# An antibody Fv against a Chloroflexota thioredoxin-like protein

This site posed a problem of mixed chemistry. A helix presented small, amide and aromatic side chains among arginines, while a neighbouring strand and loop placed opposite charges close together. A binder had to cover the nonpolar patches without stranding the polar groups between them.

The target was a thioredoxin-like fold domain-containing protein from Chloroflexota, possibly a single domain of it: MIDLKILGYQSAQRYAVRQTVVAAERVFKNEHPDLKIVITELKDWVKIEQYTPVLSAPSLVVNEKLVCVGRFPSRDEVLGWLRSAVID

The starting Fv was: VH: EVQLLESGGGLVQPGGSLRLSCAVSGITSNYGDMNWVRQAPGKGLEWIGIIDHEGIKFYATWAKGRFTISRDNSKNTVYLQMNSLRAEDTAVYYCARGDDGDSLSDDLDLWGQGTLVTVSS VL: DIQMTQSPSSVSASVGDRVTITCQSSPSVLGDDLSWYQQKPGKAPKLLIYEADKLQSGVPSRFSGSGSGTDFTLTISSLQPEDFATYYCGGEFLEGDFLTFGGGTKVEIK

Predicted structure:
């Protein structure tokens, strides 16, 4: 099981990352159909600050590891982080 | 007090175009994510799209290609450009504020009065 | 495909009645991202409830929300004359458009 958290204070930014993560998940599930990914969002600045002080732009956490800080990831980046979580 | 006011509605023929404005008053800098929502007469609410203060924007699947959202932060105004209009686009068009950067609510907590668009021969 | 089904589509009620409106989604909403709006004829919608059960500032405590996942409820504990309106749920989902509304529930005077 892989835990993925989208950190974003602003709704449109979370929505943008959400779409990217879902696109990566579809490719990842073709490779690993038995692995479950739990995708959640953190939108409360107090909860986001437990991982990063960056509030003006989105961040991404995979299995409690902050993999993307203060920017929009690409689909291929997210897929790479998901693949890395399988090896770990 | 922050207020939203839509304008630019009216009668237009099928195939025509119209640009709606949403003027934001009461603040001059950051007014959050702005949404367009429409309501056909006697019908429910239908989300059209969203634009944030940096110009990142998204559209409902049905609206892509015909509707364009833009903003001019120097005028505190958000626009909805509607092209290739059809009879089924007849509706009251609302702008509505989401996530104002200060709120934990992702929901539409402030709405304009709406502007009526009628697409008819 | 997202579906947001409100029940009932209309209800006739008297002042003082307890009114319950439901919203059922397919698939589940994302987290607790389900809201309730009130709309009176000729007026814009007004946010009542956000995050399923949180009362928006300035909304009377007779309004309450509950539910999670796919099943959500708006309750008016004692209907007042100003509560005759149409009510909409709106939700966010992992996939699909940013915001999807239910079809509405009209609360009418009996």

All structures and binding outcomes here were predictions, with no affinity measurements behind them. Antibody residues carry HC (heavy chain) or LC (light chain) and are numbered sequentially along each chain; residues without a prefix belong to the target. Each design was made from, and compared with, the best so far, called the parent.

## CDR-L3 along the helix

The first design carried LC G96Y, at a glycine whose backbone hydrogen-bonded to Y15. The result was a large predicted loss. The bond survived, so the contacts did not explain it; the loop may have needed glycine's flexibility or small size.

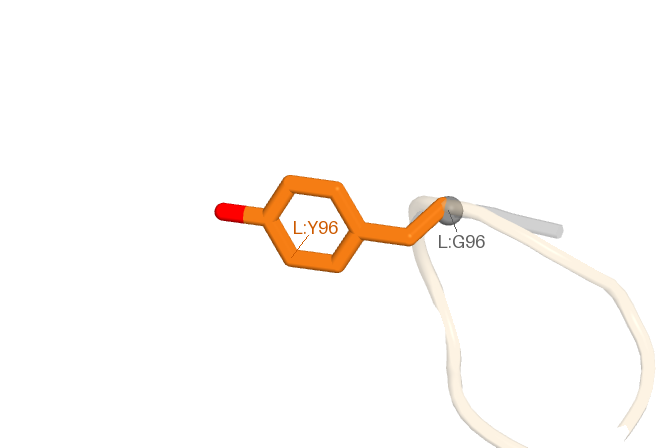
LC G96Y, with no target residue near enough to draw; close-ups show old side chains in gray, new ones in orange and target residues in blue. Dashes in these pictures mark polar contacts in a single prediction; the text follows the consensus of the predictions, so the two can differ.

LC L94I/E95P replaced a leucine lying against R18, V22 and I39 and a glutamate that touched V22 and paired with R26. This design was far inferior by the score. No reliable pose emerged, leaving the cause uncertain, though proline necessarily removed the charge that had paired with R26.

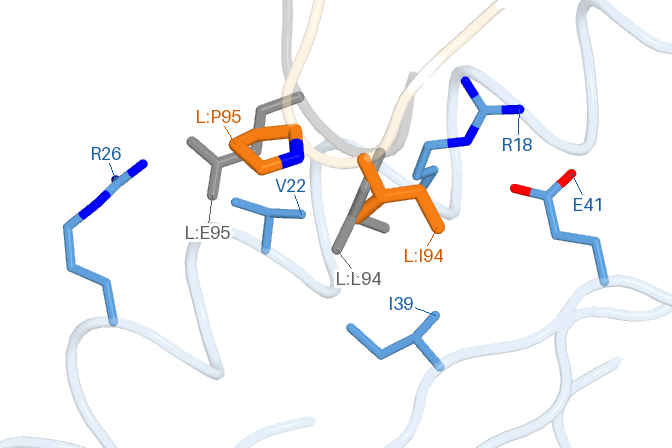
LC L94I/E95P with target R18, V22, R26, I39 and E41.

## Heavy-chain loops and the helix's near end

In HC D33E/S105G, the CDR-H1 aspartate had hydrogen-bonded to the A12 backbone, while the CDR-H3 serine had no steady contact. The pair gave a predicted gain and became the parent. HC E33 lay against Q10 and S11 and bonded to the S11 side chain and the backbones of S11 and A12, although HC G101 lost its bond to Y9. The extra methylene plausibly helped the carboxylate reach the start of the helix, where backbone amides welcome an acid. HC G105 made no steady contact but could have contributed indirectly.

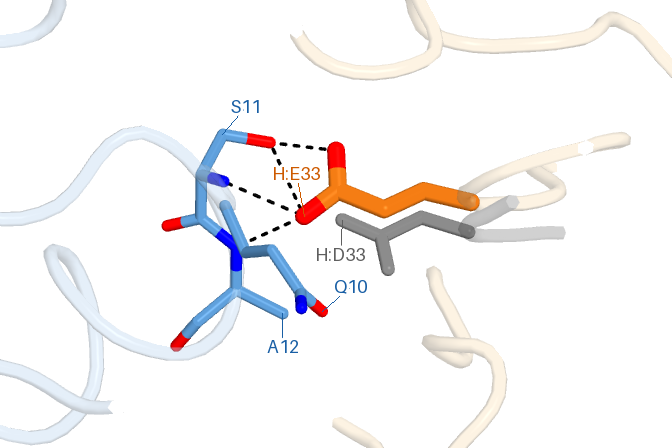
HC D33E with target Q10, S11 and A12.

Next came HC I56T/L104F with LC D32P/D97N. HC I56 had rested on F72 and LC D97 had grazed Y15; the other two had no consistent partner. A large predicted loss followed. HC T56 met A12 instead of F72, HC F104 formed a backbone bond with Y9, and neither new LC residue held a contact. Losing F72 may have mattered, but the substitutions could not be separated.

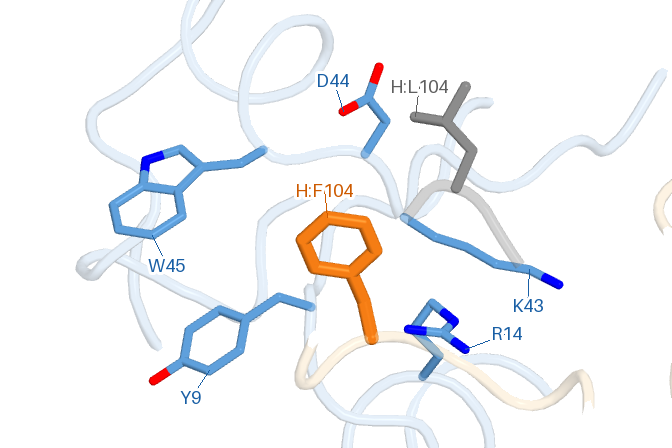
HC L104F, with the old binder laid onto the new pose, beside target Y9, R14, K43, D44 and W45.

## Around Y15 and R18

HC D52S/L104G was combined with LC G96P/F98I. HC D52 had brushed Q10, A12 and Q13, and HC L104 lacked a steady contact. Both LC residues had made backbone bonds to Y15, with LC F98 also covering S11 and Y15. By the score, the design was inferior. Both bonds vanished, although LC I98 still touched Y15, and the pose shifted. New HC hydrogen bonds to Q10 and Q13 apparently did not offset these changes and the loss of the HC D106 salt bridge to R14.

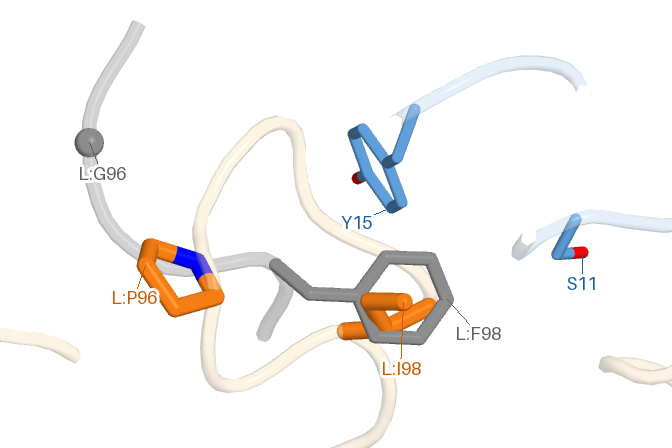
LC F98I/G96P with target S11 and Y15.

LC G96F put a different ring on the glycine bonded to Y15. It scored as far inferior. The phenylalanine found no steady partner, and the backbone bonds from both LC 96 and LC F98 to Y15 disappeared. Together with the tyrosine result, this suggested that the loop accommodated bulk poorly here.

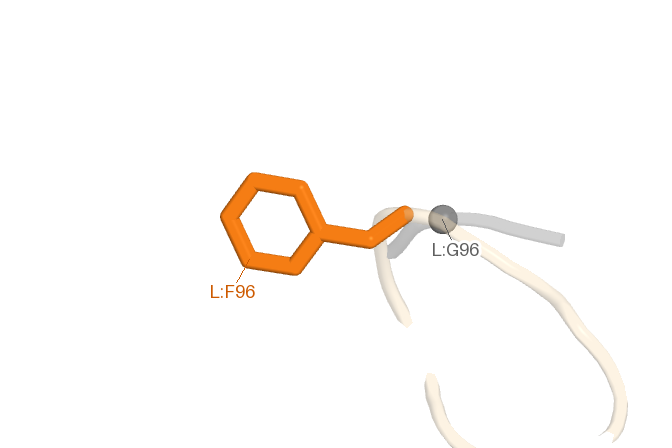
LC G96F, with no target residue close enough to be drawn.

HC E33L/G101P with LC E92D/F93L altered the glutamate bonded to S11 and A12, a glycine grazing Y9, and two residues holding R18, by salt bridge and backbone bond respectively. The predicted loss was large. LC D92 kept the salt bridge, but HC L33 and LC L93 made only glancing contact, and HC P101 nothing steady. Leucine could not reproduce the HC E33 hydrogen bonds, a likely but unisolated cause.

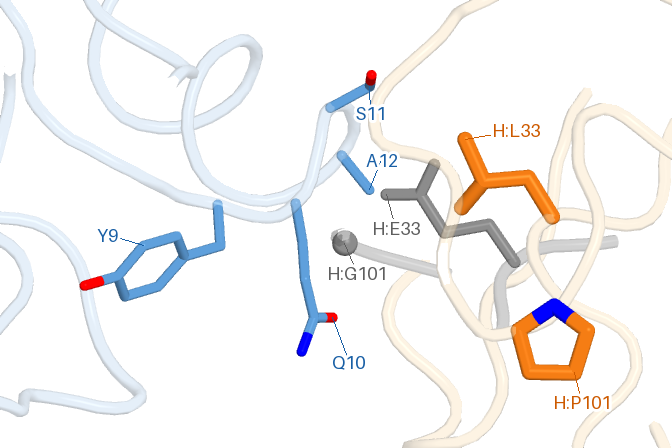
HC E33L/G101P with target Y9, Q10, S11 and A12.

## CDR-L1 at the strand, CDR-H2 at the helix

LC L30F enlarged a leucine sitting against R18 and E41. The score was essentially unchanged, and the parent stayed. The ring additionally reached I39 and T40, so broader contact alone brought no evident benefit.

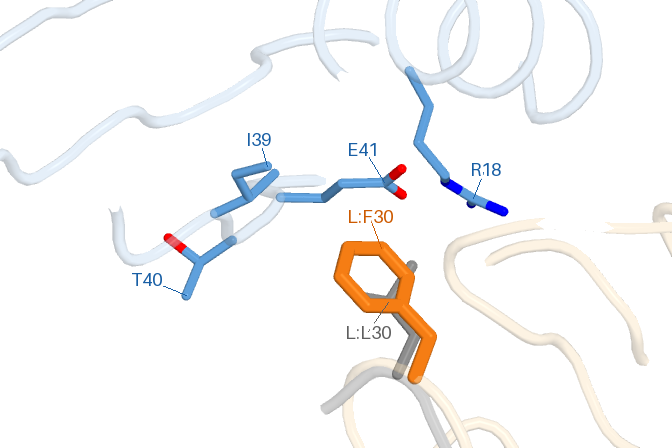
LC L30F with target R18, I39, T40 and E41.

HC F58L removed a ring lying on Y15 and A16. This produced a large predicted loss. Leucine touched both residues and A12 too, so the shortfall probably lay in fit: a flat aromatic face may suit this surface better than a branched chain.

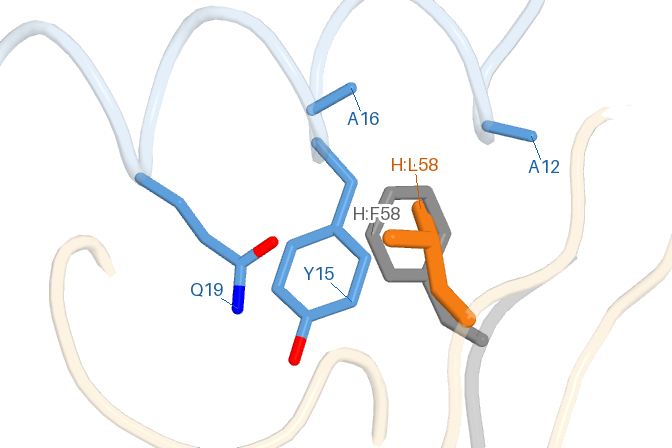
HC F58L with target A12, Y15, A16 and Q19.

HC H53T replaced a histidine that only skimmed Q10. Superior by the score, it became the parent. Threonine nestled against Q10, hydrogen-bonding through both backbone and side chain, while HC D52 gained contact with Q10 and a bond to Q13. The smaller polar residue seemed to let the loop settle against these glutamines.

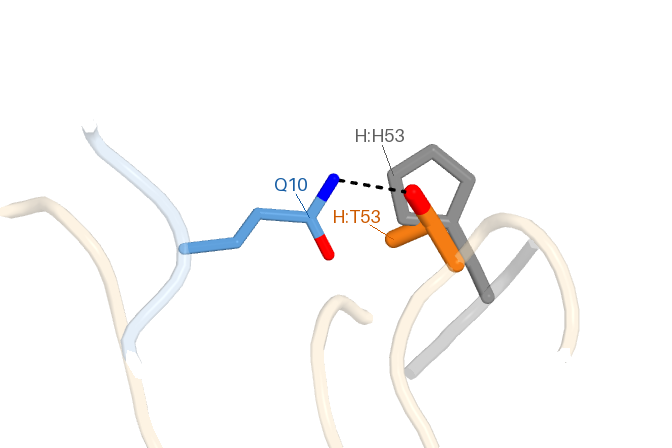
HC H53T with target Q10.

HC I56T was then tested alone, at the isoleucine resting on F72. It was far inferior to the new parent by the score. Threonine contacted A12 instead, and the HC D52 bond to Q13 disappeared. In this setting, surrendering a hydrophobic contact apparently brought too little in return.

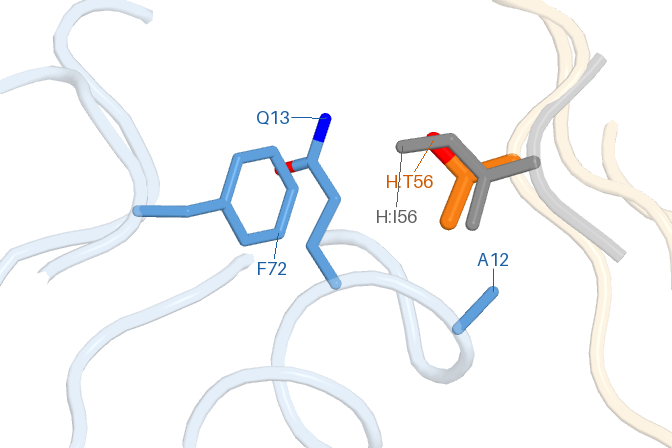
HC I56T with target A12, Q13 and F72.

LC L30A shortened the side chain touching R18 and E41. The outcome was a large predicted loss. Alanine held no steady contact, and LC L94 came away from V22 and I39. Since phenylalanine had been tolerated, bulk here probably supported the neighbouring CDR-L3 contacts too.

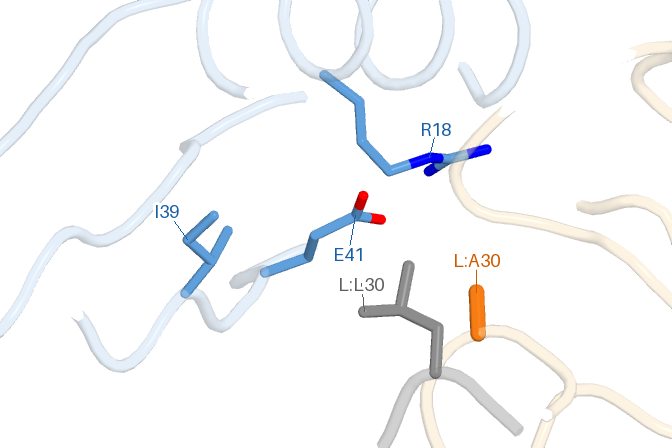
LC L30A with target R18, I39 and E41.

HC I56T then joined LC L30F/E92D/F98T. The old residues had touched, respectively, F72; R18 and E41; R18, by salt bridge; and S11 and Y15, including a backbone bond to Y15. The combination yielded a predicted gain and was carried forward. HC T56 met A12 and Q13, LC F30 spanned R18 and I39 through E41, and LC D92 retained the salt bridge. LC T98 touched Y15 without the backbone bond, while HC W47 and HC I50 newly closed against that tyrosine. Removing the LC ring may have made room for them, but no single substitution could be credited. The cost of HC I56T evidently depended on its surroundings.

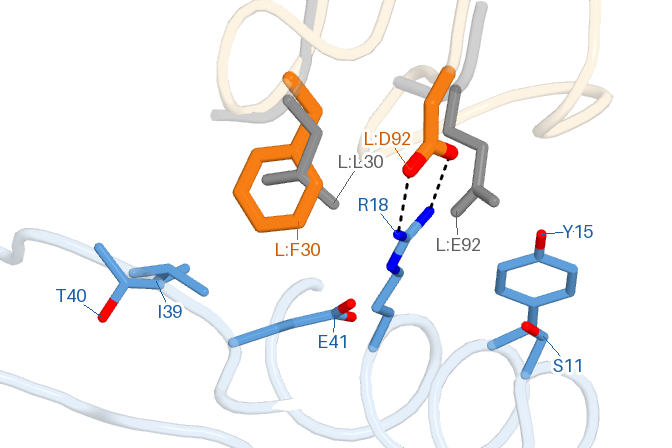
LC L30F/E92D with target S11, Y15, R18, I39, T40 and E41.

## The heavy-chain surface facing Y15

HC F58L was revisited in this parent, where the ring covered Y15, A16 and Q19. It brought a predicted loss. Leucine touched A12, Y15 and A16, but HC W47 and HC I50 both lost Y15, suggesting that phenylalanine helped organize that cluster.

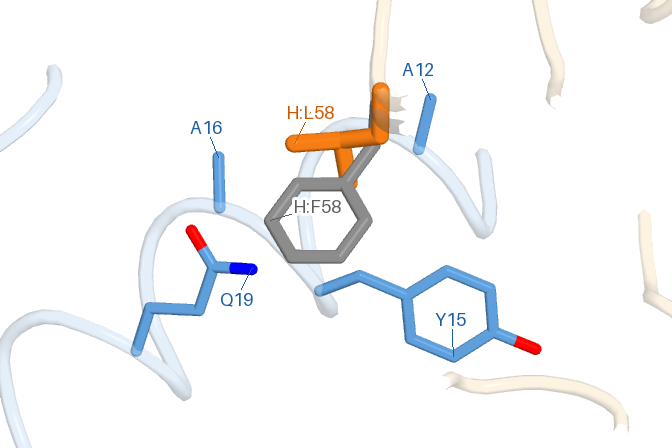
HC F58L with target A12, Y15, A16 and Q19.

HC I50Y enlarged an isoleucine contacting A12 and Y15. The score placed it far below the parent. Tyrosine kept only A12, HC W47 lost Y15, and HC E33 and HC D52 no longer lay against Q10. The ring was probably too large for the space.

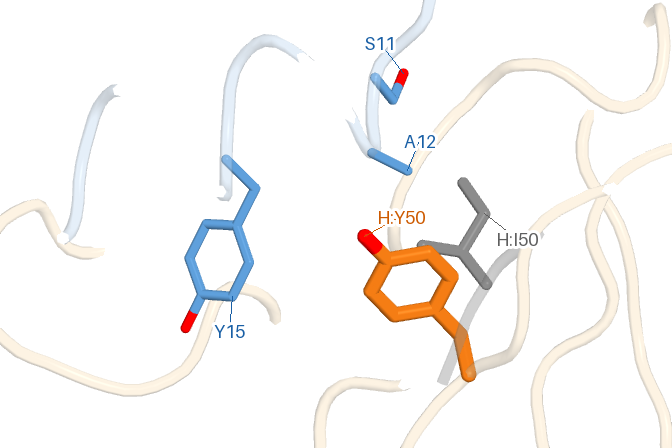
HC I50Y with target S11, A12 and Y15.

HC F58R exchanged the ring over Y15, A16 and Q19 for a flexible cation. A large predicted loss resulted. Arginine touched Y15 and hydrogen-bonded to Q19, but the A16 contact went, as did the HC W47 contact with Y15 and the HC D106 bonds to R14 and Y15. Like leucine, it seemed a poor stand-in for an aromatic face.

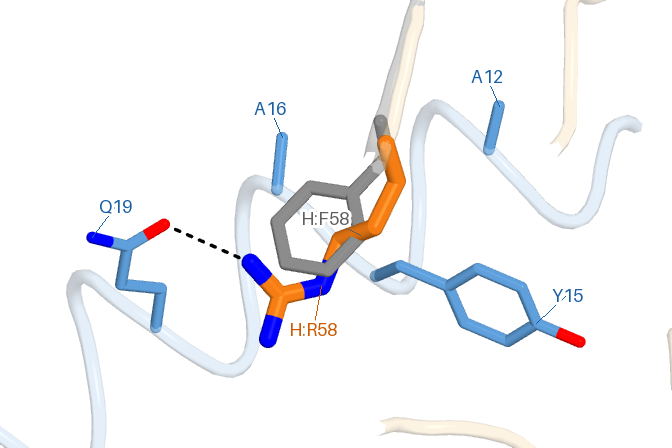
HC F58R with target A12, Y15, A16 and Q19.

## What the target wanted

The best design combined HC D33E/H53T/I56T/S105G with LC L30F/E92D/F98T. It was far superior to the start by the score, with a confidently predicted interface.

Its sequence was: VH: EVQLLESGGGLVQPGGSLRLSCAVSGITSNYGEMNWVRQAPGKGLEWIGIIDTEGTKFYATWAKGRFTISRDNSKNTVYLQMNSLRAEDTAVYYCARGDDGDSLGDDLDLWGQGTLVTVSS VL: DIQMTQSPSSVSASVGDRVTITCQSSPSVFGDDLSWYQQKPGKAPKLLIYEADKLQSGVPSRFSGSGSGTDFTLTISSLQPEDFATYYCGGDFLEGDTLTFGGGTKVEIK

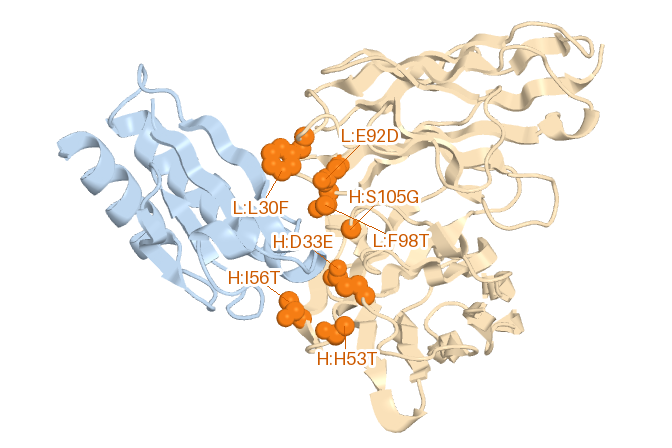
The final complex, with the target pale blue, the binder pale orange and side chains differing from the start as orange spheres.

The predictions favored polar partners at the start of the helix: glutamate at HC 33 for the S11 and A12 backbones, and threonine at HC 53 for Q10, with HC D52 and HC E54 bonding to Q13. Around Y15 they favored a close hydrophobic cluster of HC W47, a compact HC I50 and an aromatic HC F58. The strand suited leucine or phenylalanine at LC 30, alongside LC L94.

Acids met the target's positive charges: HC D106 at R14 and K43, LC D33 at K43, LC D92 at R18 and LC E95 at R26, though none of these pairs was tested in isolation.

The predictions disfavored rings at LC 96, tyrosine at HC 50, alanine at LC 30, leucine or arginine at HC 58, and the LC L94I/E95P pair. Threonine at HC 56 was favored only together with the accompanying LC L30F/E92D/F98T substitutions.